# Design review: a helical minibinder for a bacterial redoxin domain

The target is a redoxin domain-containing protein from a Bdellovibrionales bacterium; the sequence here may be a single domain of it.

Target sequence: MTRKVFWVLCALLAFTQCGIRDGFDQPVGSNKKVRVYLFSAQWCDSCKEEMIEFDHLLKTEFKDKASQVLVTVYTVTDIRKFPPNQAAADAFKKEMEDQHDIHFETVVDPWIYQNYRLYFEWNGGDIPAVVILDETGENVLKKFRPGSGFSAADIIDFLWGALS

The starting design is a 66-residue minibinder that meets the target with two helices.

Starting sequence: SELERQYDETFAEFDRLIDEDVDVERRIRALPAGERAAMREANKGRRARIRTLFRRLQALRAEIEQ

Here is the predicted structure of the unmutated complex.
């Protein structure tokens, strides 16, 4: 493992230990131009299909700009019964890594309820849903609402415009 | 059961505090960027309580599932 790869992995672990791992704080990526929040779950087959297609497009036709994008998967569960814990997010991340070679940072905590409700009506809780934010993480550039029929290609098309 | 009742009461407070936090965050995002950190600091008590309740919900769920 090169020193750069080791250093990047150590930095990501430090971020996840300080807050991003428990999801209470927004993900940090200081050299990223845009932030993509994927609201998803391990039990959601359509969400996983979207993630697979999105990752494929990031690695192929979008590969020269993909390093400017911070992707975070916000894991959602049944709203009233079983708020997810970090173990559920870790299991979801591991499944996507093992089966699809997808390495998105994956978090779950009470802030998934805050972030989803902040951007969408709480009473839906529906997924998949996507929010794209600027480099600060404070300004919304685009929302892909649940039930709107958006695709991973639509997300990539927006990112082309945002990063041009 | 008593554990399920405790879970439901804890979740109701947690859910209410999340709604309050969302309202505060919306107001924060309406502020000039230089004023946001102070208002987030003023909200830290609510966020700490939310974290405490979240851990308690996880503990209560583990007991119920035994």
């Amino acid at each position: 493992m090169t020193r750069k790869v080791f250093w990047v992995l150590c930095a990501l672990l430090a971020f996840t230990q300080c807050g991003i791992r428990d999801g209470f704080d927004q993900p940090v990526g200081s050299n990223k131009k845009v932030r993509v929040y994927l609201f998803s779950a391990q039990w959601c087959d359509s969400c996983k299909e979207e993630m697979i297609e999105f990752d494929h497009l990031l690695k192929t036709e979008f590969k020269d700009k993909a390093s400017q994008v911070l992707v975070t998967v916000y894991t959602v569960t049944d709203i009233r019964k079983f708020p997810p814990n970090q173990a559920a997010a870790d299991a979801f991340k591991k499944e996507m890594e093992d089966q699809h070679d997808i390495h998105f940072e994956t978090v779950v905590d009470p802030w998934i309820y805050q972030n989803y409700r902040l951007y969408f009506e709480w009473n839906g809780g529906d997924i998949p849903a996507v929010v794209i934010l600027d480099e600060t993480g404070e300004n919304v550039l685009k929302k892909f609402r649940p039930g709107s029929g958006f695709s991973a290609a639509d997300i990539i098309d927006f990112l082309w415009g945002a990063l041009s | 059961s008593e554990l399920e009742r405790q879970y439901d009461e804890t979740f109701a407070e947690f859910d209410r505090l999340i709604d309050e936090d969302v309202d505060v965050e919306r107001r924060i995002r309406a502020l000039p960027a230089g004023e946001r950190a102070a208002m987030r600091e003023a909200n830290k008590g609510r966020r700490a309580r939310i974290r405490t309740l979240f851990r308690r919900l996880q503990a209560l769920r583990a007991e119920i599932e035994q």

The site centres on a helical stretch of the target, P110 to Y119, flanked by loops around D25, I79 to N85, and E138. Every structure and binding effect described here comes from calculation, not experiment. Each trial mutates the incumbent, meaning the best design so far, and is compared with it.

## The central helix and surrounding loops

Trial 1, V22->A, is predicted to destabilize the complex. In the binder's first helix, V22 rests against target Q114, R117 and L118. With alanine, the binder has no reliable modelled placement, suggesting that valine's branched side chain helps seat it. The starting design remains the incumbent.

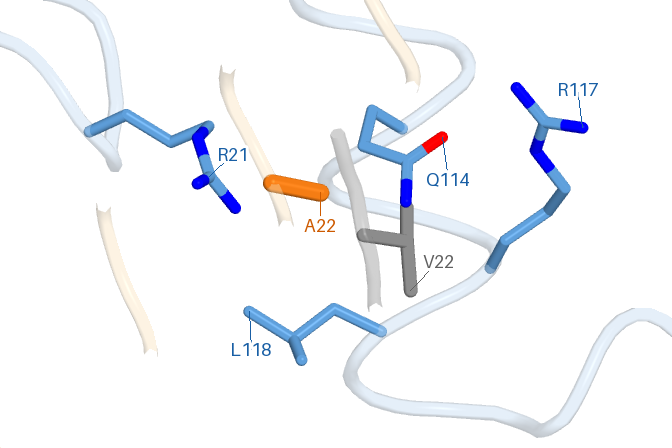
V22->A beside target Q114, R117 and L118, with the old side chain gray, the new one orange and target residues blue. Only one of the repeated predictions is pictured each time, with dashes for its possible hydrogen bonds; the text follows the consensus of the predictions, so the two can differ.

In trial 2, F54->L leaves predicted binding about unchanged. The ring of F54, in the binder's second helix, touches target F24, P83, P84 and P110. Leucine keeps P84 and P110 and reaches I20, while binder Y7 picks up target I79 and R80. A smaller hydrophobic group seems tolerable in this setting, but is not adopted.

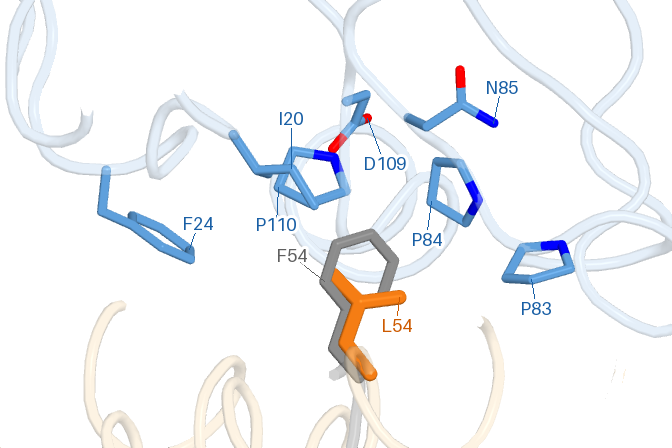
F54->L among target I20, F24, P83, P84 and P110.

Trial 3 tests R61->H, with little predicted effect on the complex. Near the end of the second helix, arginine only grazes target F82 and P83. Histidine settles against F82, but binder F11 loses target I79 and binder V22 loses target R117. These changes may offset one another, and the incumbent stands.

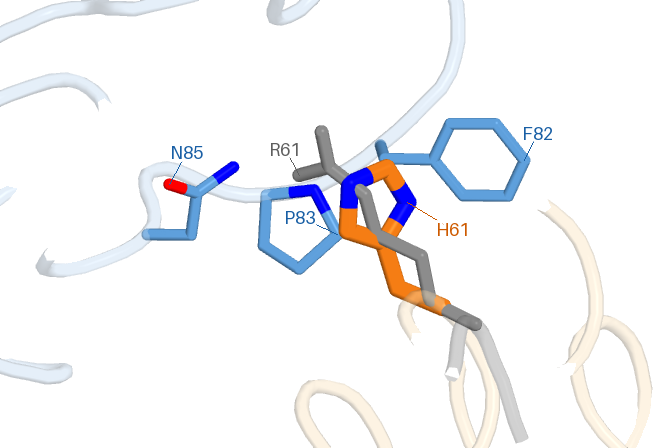
R61->H near target F82, P83 and N85.

R29->S/R40->K/R51->Y, trial 4, is predicted to diminish binding. In the incumbent, binder R29 hydrogen-bonds to target Y119, R40 forms a salt bridge with target E138, and R51 pairs with target D25 while touching F24. The variant yields no trustworthy pose and is dropped. Disturbing several polar anchors at once may be too much, but no single mutation can be blamed.

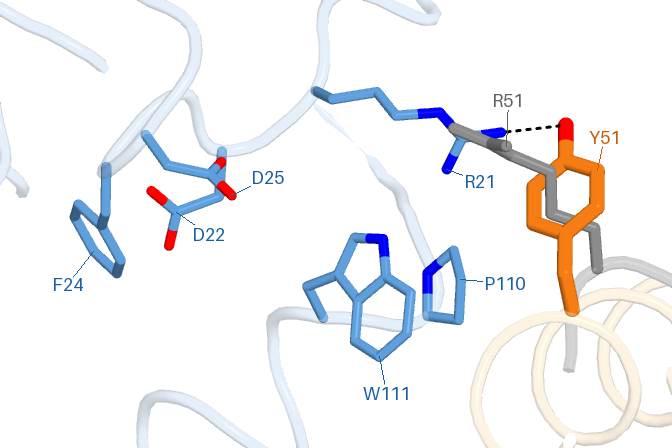
R51->Y with target F24, D25, P110 and W111.

Trial 5, D21->N, is predicted to boost binding greatly. Both side chains hydrogen-bond from the first helix to target Q114, so the chemical difference is loss of a negative charge and gain of a hydrogen-bond donor. Elsewhere, binder F11 reaches target Y113, D15 gains a backbone hydrogen bond with target R117, and R47 bonds to target Q114, though V22 loses target R117. A neutral amide plausibly suits the neighborhood of acidic target D22 and D25 better than a carboxylate. This design becomes the incumbent.

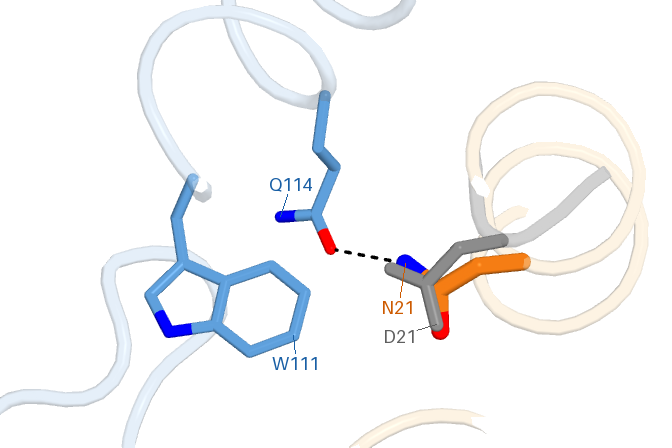
D21->N next to target W111 and Q114.

## The W111 surface and the F82 loop

In trial 6, R51->M is predicted to destabilize the complex. Binder R51, midway along the second helix, now lies against target W111 and forms a salt bridge with target D25. Methionine touches P110 and W111 but cannot pair with a charge. Its flexible hydrophobic chain apparently does not repay that loss, so arginine stays.

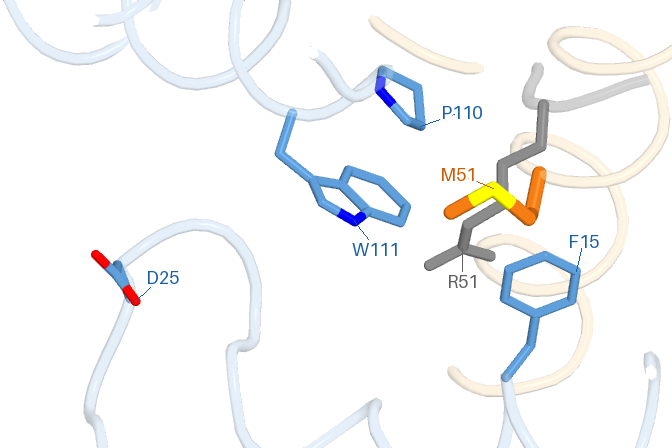
R51->M with target D25, P110 and W111.

Diminished binding is the prediction for trial 7, Y7->M. Early in the first helix, Y7 hydrogen-bonds to the backbone of target K81 and leans on K81 and P83. Methionine contacts only F82, and binder R51 also loses its salt bridge to target D25. Tyrosine is retained; its ring and hydroxyl together probably secure this end of the binder.

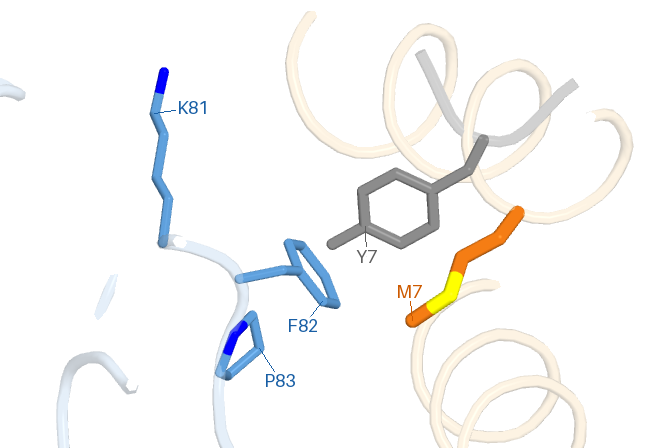
Y7->M beside target K81, F82 and P83.

Trial 8 combines R47->T/R51->W/R61->L in the second helix and is predicted to stabilize the complex. Threonine at 47 gives up arginine's contacts with target D25, W111 and Q114 and touches D22 instead. Tryptophan at 51 also surrenders a D25 salt bridge, but spreads across target I20, D109, P110 and W111 and hydrogen-bonds to the backbone of target R21. Leucine at 61 adds target P83 to the existing F82 contact.

Broader nonpolar coverage is a plausible explanation, and a large ring could supply what methionine at 51 did not, although the mutations are not separated here. All three enter the incumbent.

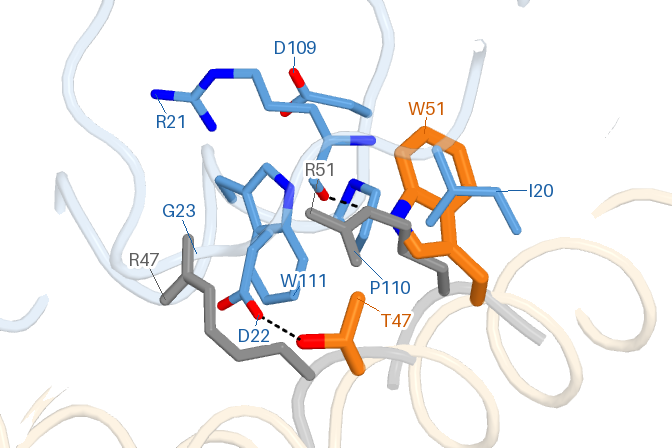
R51->W and R47->T near target I20, R21, D22, D109, P110 and W111.

## Around Q114 and the acidic edge

N21->I, trial 9, is predicted to destabilize the complex severely. Binder N21 touches target F24 and hydrogen-bonds to Q114. Isoleucine presses against W111 and Q114 but has no polar group to keep the bond, and binder I18 loses target W111. Nonpolar contact appears a poor substitute for hydrogen bonding at this position, and asparagine stays.

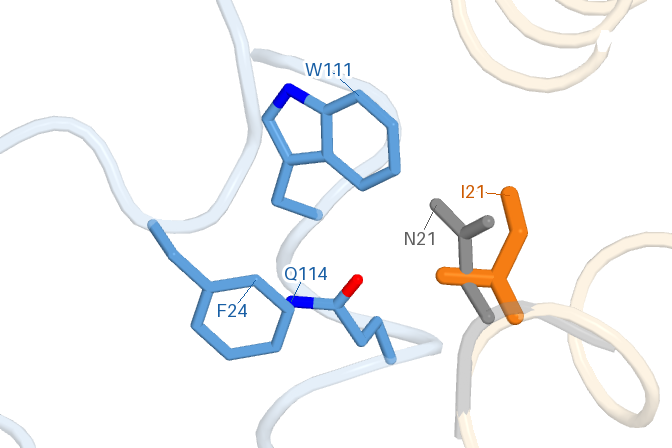
N21->I among target F24, W111 and Q114.

For trial 10, N21->Q/R40->N/Q58->W, the prediction is sharply diminished binding. The longer amide at binder position 21 only brushes target W111 and Q114. Asparagine at 40 loses arginine's salt bridge to target E138 and its hydrogen bond to the F24 backbone. In the second helix, tryptophan at 58 keeps glutamine's contacts with target P83 and the P84 backbone and extends to N85 and V108, while the binder shifts position. The added surface evidently does not rescue the combination, which is discarded without isolating a cause.

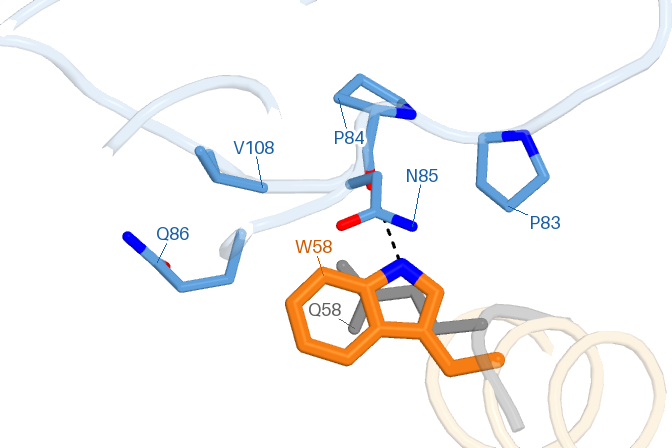
Q58->W against target P83, P84, N85 and V108.

Trial 11, R36->L, is predicted to diminish binding. At the start of the second helix, R36 forms a salt bridge with target E138; leucine finds no lasting partner. Binder R40 meanwhile stops packing against E138 and gains salt bridges to target D22 and D25. These do not appear to compensate, suggesting that a long cationic side chain at 36 is useful even at the periphery. The incumbent is unchanged.

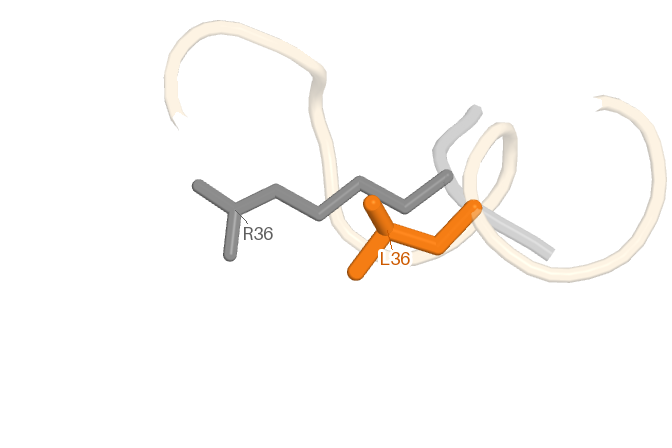
R36->L, with the old binder superposed on the new pose and no target residue near enough to draw.

The complex is predicted to be stabilized by T47->R in trial 12. Threonine merely touches target D22, whereas the restored arginine forms a salt bridge with target D25, lies along W111 and hydrogen-bonds to Q114. Binder I18 and N21 lose some packing, but arginine's reach and charge seem to matter more. This becomes the incumbent. It also implies that the predicted gain in trial 8 came from W51, L61 or both, despite the threonine.

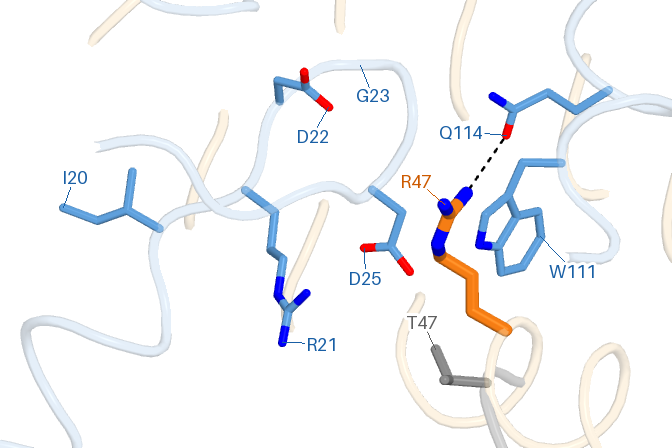
T47->R with target D22, D25, W111 and Q114.

## Along the target helix and its proline-rich neighbor

Trial 13, N21->Q/E25->D/Q58->E, is predicted to destabilize the complex strongly. Glutamine at binder position 21 touches target Q114 without asparagine's hydrogen bond. Aspartate at binder position 25 does bond to Q114, which the glutamate barely reached. Glutamate at 58 trades target P83 and the P84 backbone bond for contact with N85; unlike glutamine, its charged side chain cannot donate to a backbone carbonyl. Binder R26 and R47 also lose hydrogen bonds, to target R117 and Q114 respectively. The cost cannot be apportioned, and none of the mutations is kept.

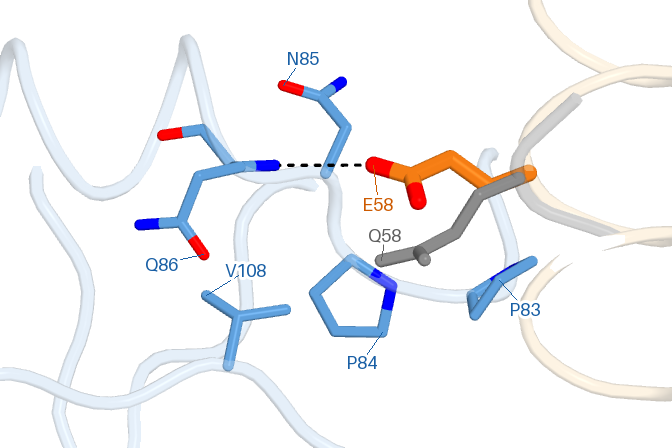
Q58->E near target P83, P84 and N85.

In trial 14, I18->L/R29->E/R47->M is predicted to diminish binding substantially. Leucine at binder position 18 preserves isoleucine's contacts with target Y113 and R117 and adds W111. Glutamate at 29 abandons target L118 and Y119, including the hydrogen bond to Y119. Methionine at 47 keeps target W111 but loses the polar links to D25 and Q114. Removing the arginines is a likely cause, consistent with trial 12 for position 47, though leucine is not cleared. The incumbent holds.

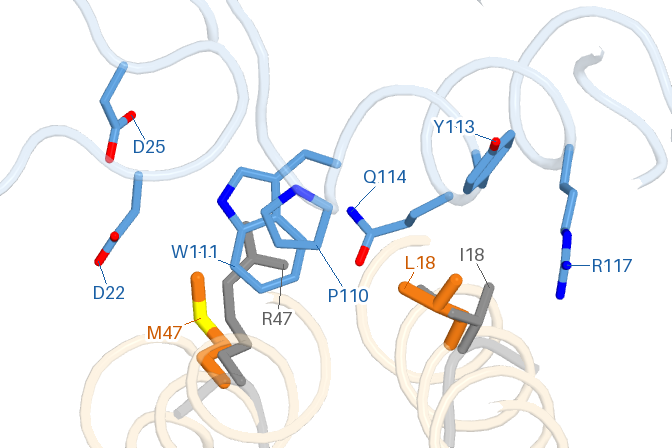
I18->L and R47->M with target D25, W111, Y113, Q114 and R117.

A large predicted drop in complex stability follows F11->Y/R36->W/W51->Q in trial 15. Binder F11 nestles against target R80, K81 and Y113; tyrosine instead hydrogen-bonds to the R80 backbone and touches P83. Tryptophan at 36 only skims target E138, with no salt bridge. Glutamine at 51 retains target W111 but loses D109 and P110. Any of these could contribute, although the lost salt bridge echoes trial 11. The variant is set aside.

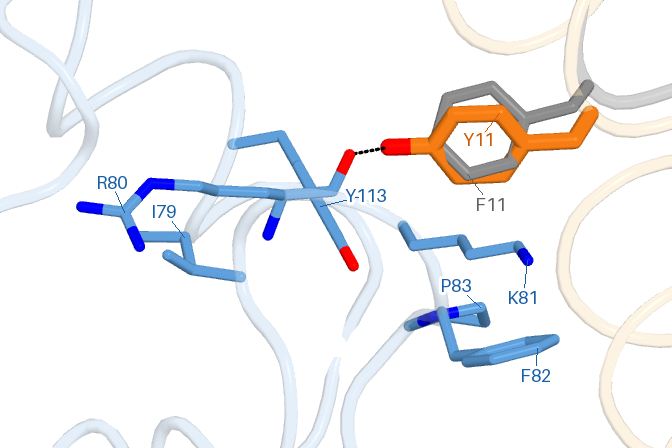
F11->Y among target R80, K81, P83 and Y113.

Trial 16, I18->L/F54->L/Q58->E, is predicted to destabilize the complex markedly. The binder sits differently, with L18 leaving target Y113 and touching W111, I112 and R117, plus a backbone hydrogen bond with Q114. Binder F54 had covered target P83, P84 and V108 through P110, but leucine reaches only F82. Glutamate at 58 again loses the bond to the target P84 backbone. Since F54->L alone was neutral in an earlier design, the other mutations or the changed surroundings may be responsible. The incumbent remains.

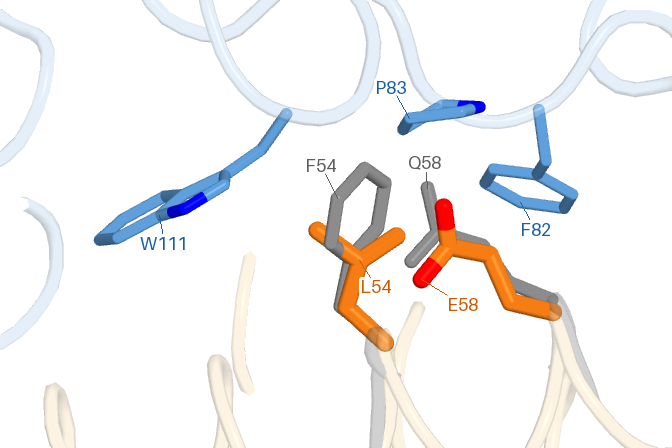
F54->L and Q58->E near target F82, P83 and W111, with the old binder superposed on the new pose.

With N21->H in trial 17, predicted binding is essentially level. Histidine preserves the hydrogen bond to target Q114 and adds packing against it and W111, though binder R47 loses its own Q114 bond. This fits the inference that position 21 needs an uncharged side chain with the right geometry to bond to Q114, which isoleucine and glutamine did not do in the models. Asparagine is retained.

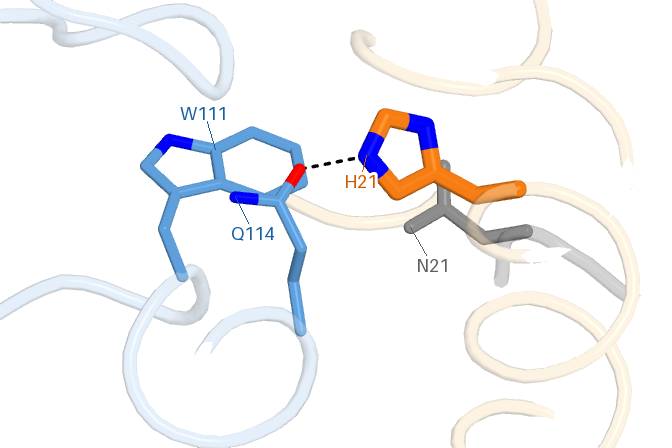
N21->H beside target W111 and Q114.

Trial 18, F14->Y, is predicted to diminish binding sharply. In the first helix, F14 sits against target P110 and Y113. Tyrosine hydrogen-bonds to the P110 backbone and touches F82 but leaves Y113. Hydrogen bonds from binder Y7, D15 and R47 to target K81, R117 and Q114, respectively, also disappear. Accommodating the hydroxyl probably disturbs the wider fit, so phenylalanine stays.

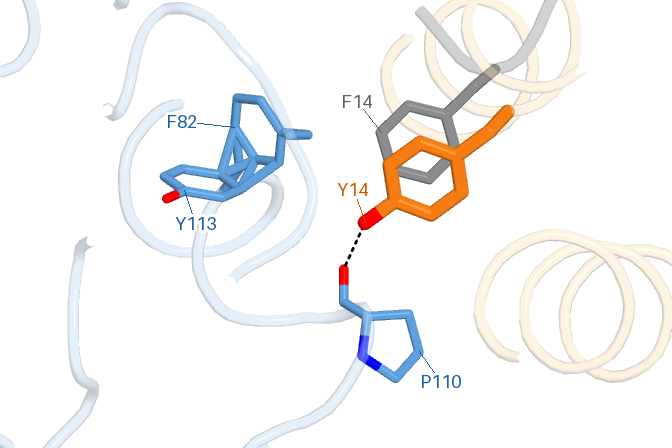
F14->Y with target F82, P110 and Y113.

## What the target favors

The best design is the incumbent from trial 12, carrying D21->N/R51->W/R61->L. It is predicted to bind far better than the start, with a confidently modelled interface.

Final sequence: SELERQYDETFAEFDRLIDENVDVERRIRALPAGERAAMREANKGRRARIWTLFRRLQALLAEIEQ

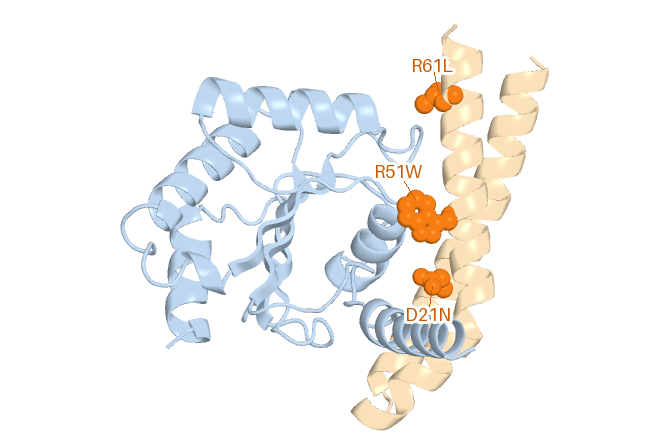
The whole final complex, with the target pale blue, the binder pale orange and side chains that differ from the start as orange spheres.

The predictions favor a largely aromatic binder core over target P83, P84, P110, W111 and Y113, supplied by F11, F14, I18, I50, W51 and F54. Binder Y7, Q58 and L61 hold the target's K81 to P84 loop, Y7 and Q58 through hydrogen bonds to its backbone. W51 and L61 are supported only as a pair, and the individual needs at 11, 18 and 58 remain unresolved.

Around that core, the models prefer asparagine or histidine at binder position 21 and valine at 22 against target Q114. They favor arginine at 47 for target D25, W111 and Q114, and at 36 for target E138. In the best model, binder R40 also pairs with target E138, R29 bonds to target Y119, and D15, D19 and R26 engage target R117, though none of these was tested alone.

The predictions argue against aspartate or isoleucine at binder position 21, a hydroxyl on F14, alanine at 22, methionine at 7, and removing the charge at 36 or 47. A new local contact is worth little in these models if it displaces contacts elsewhere.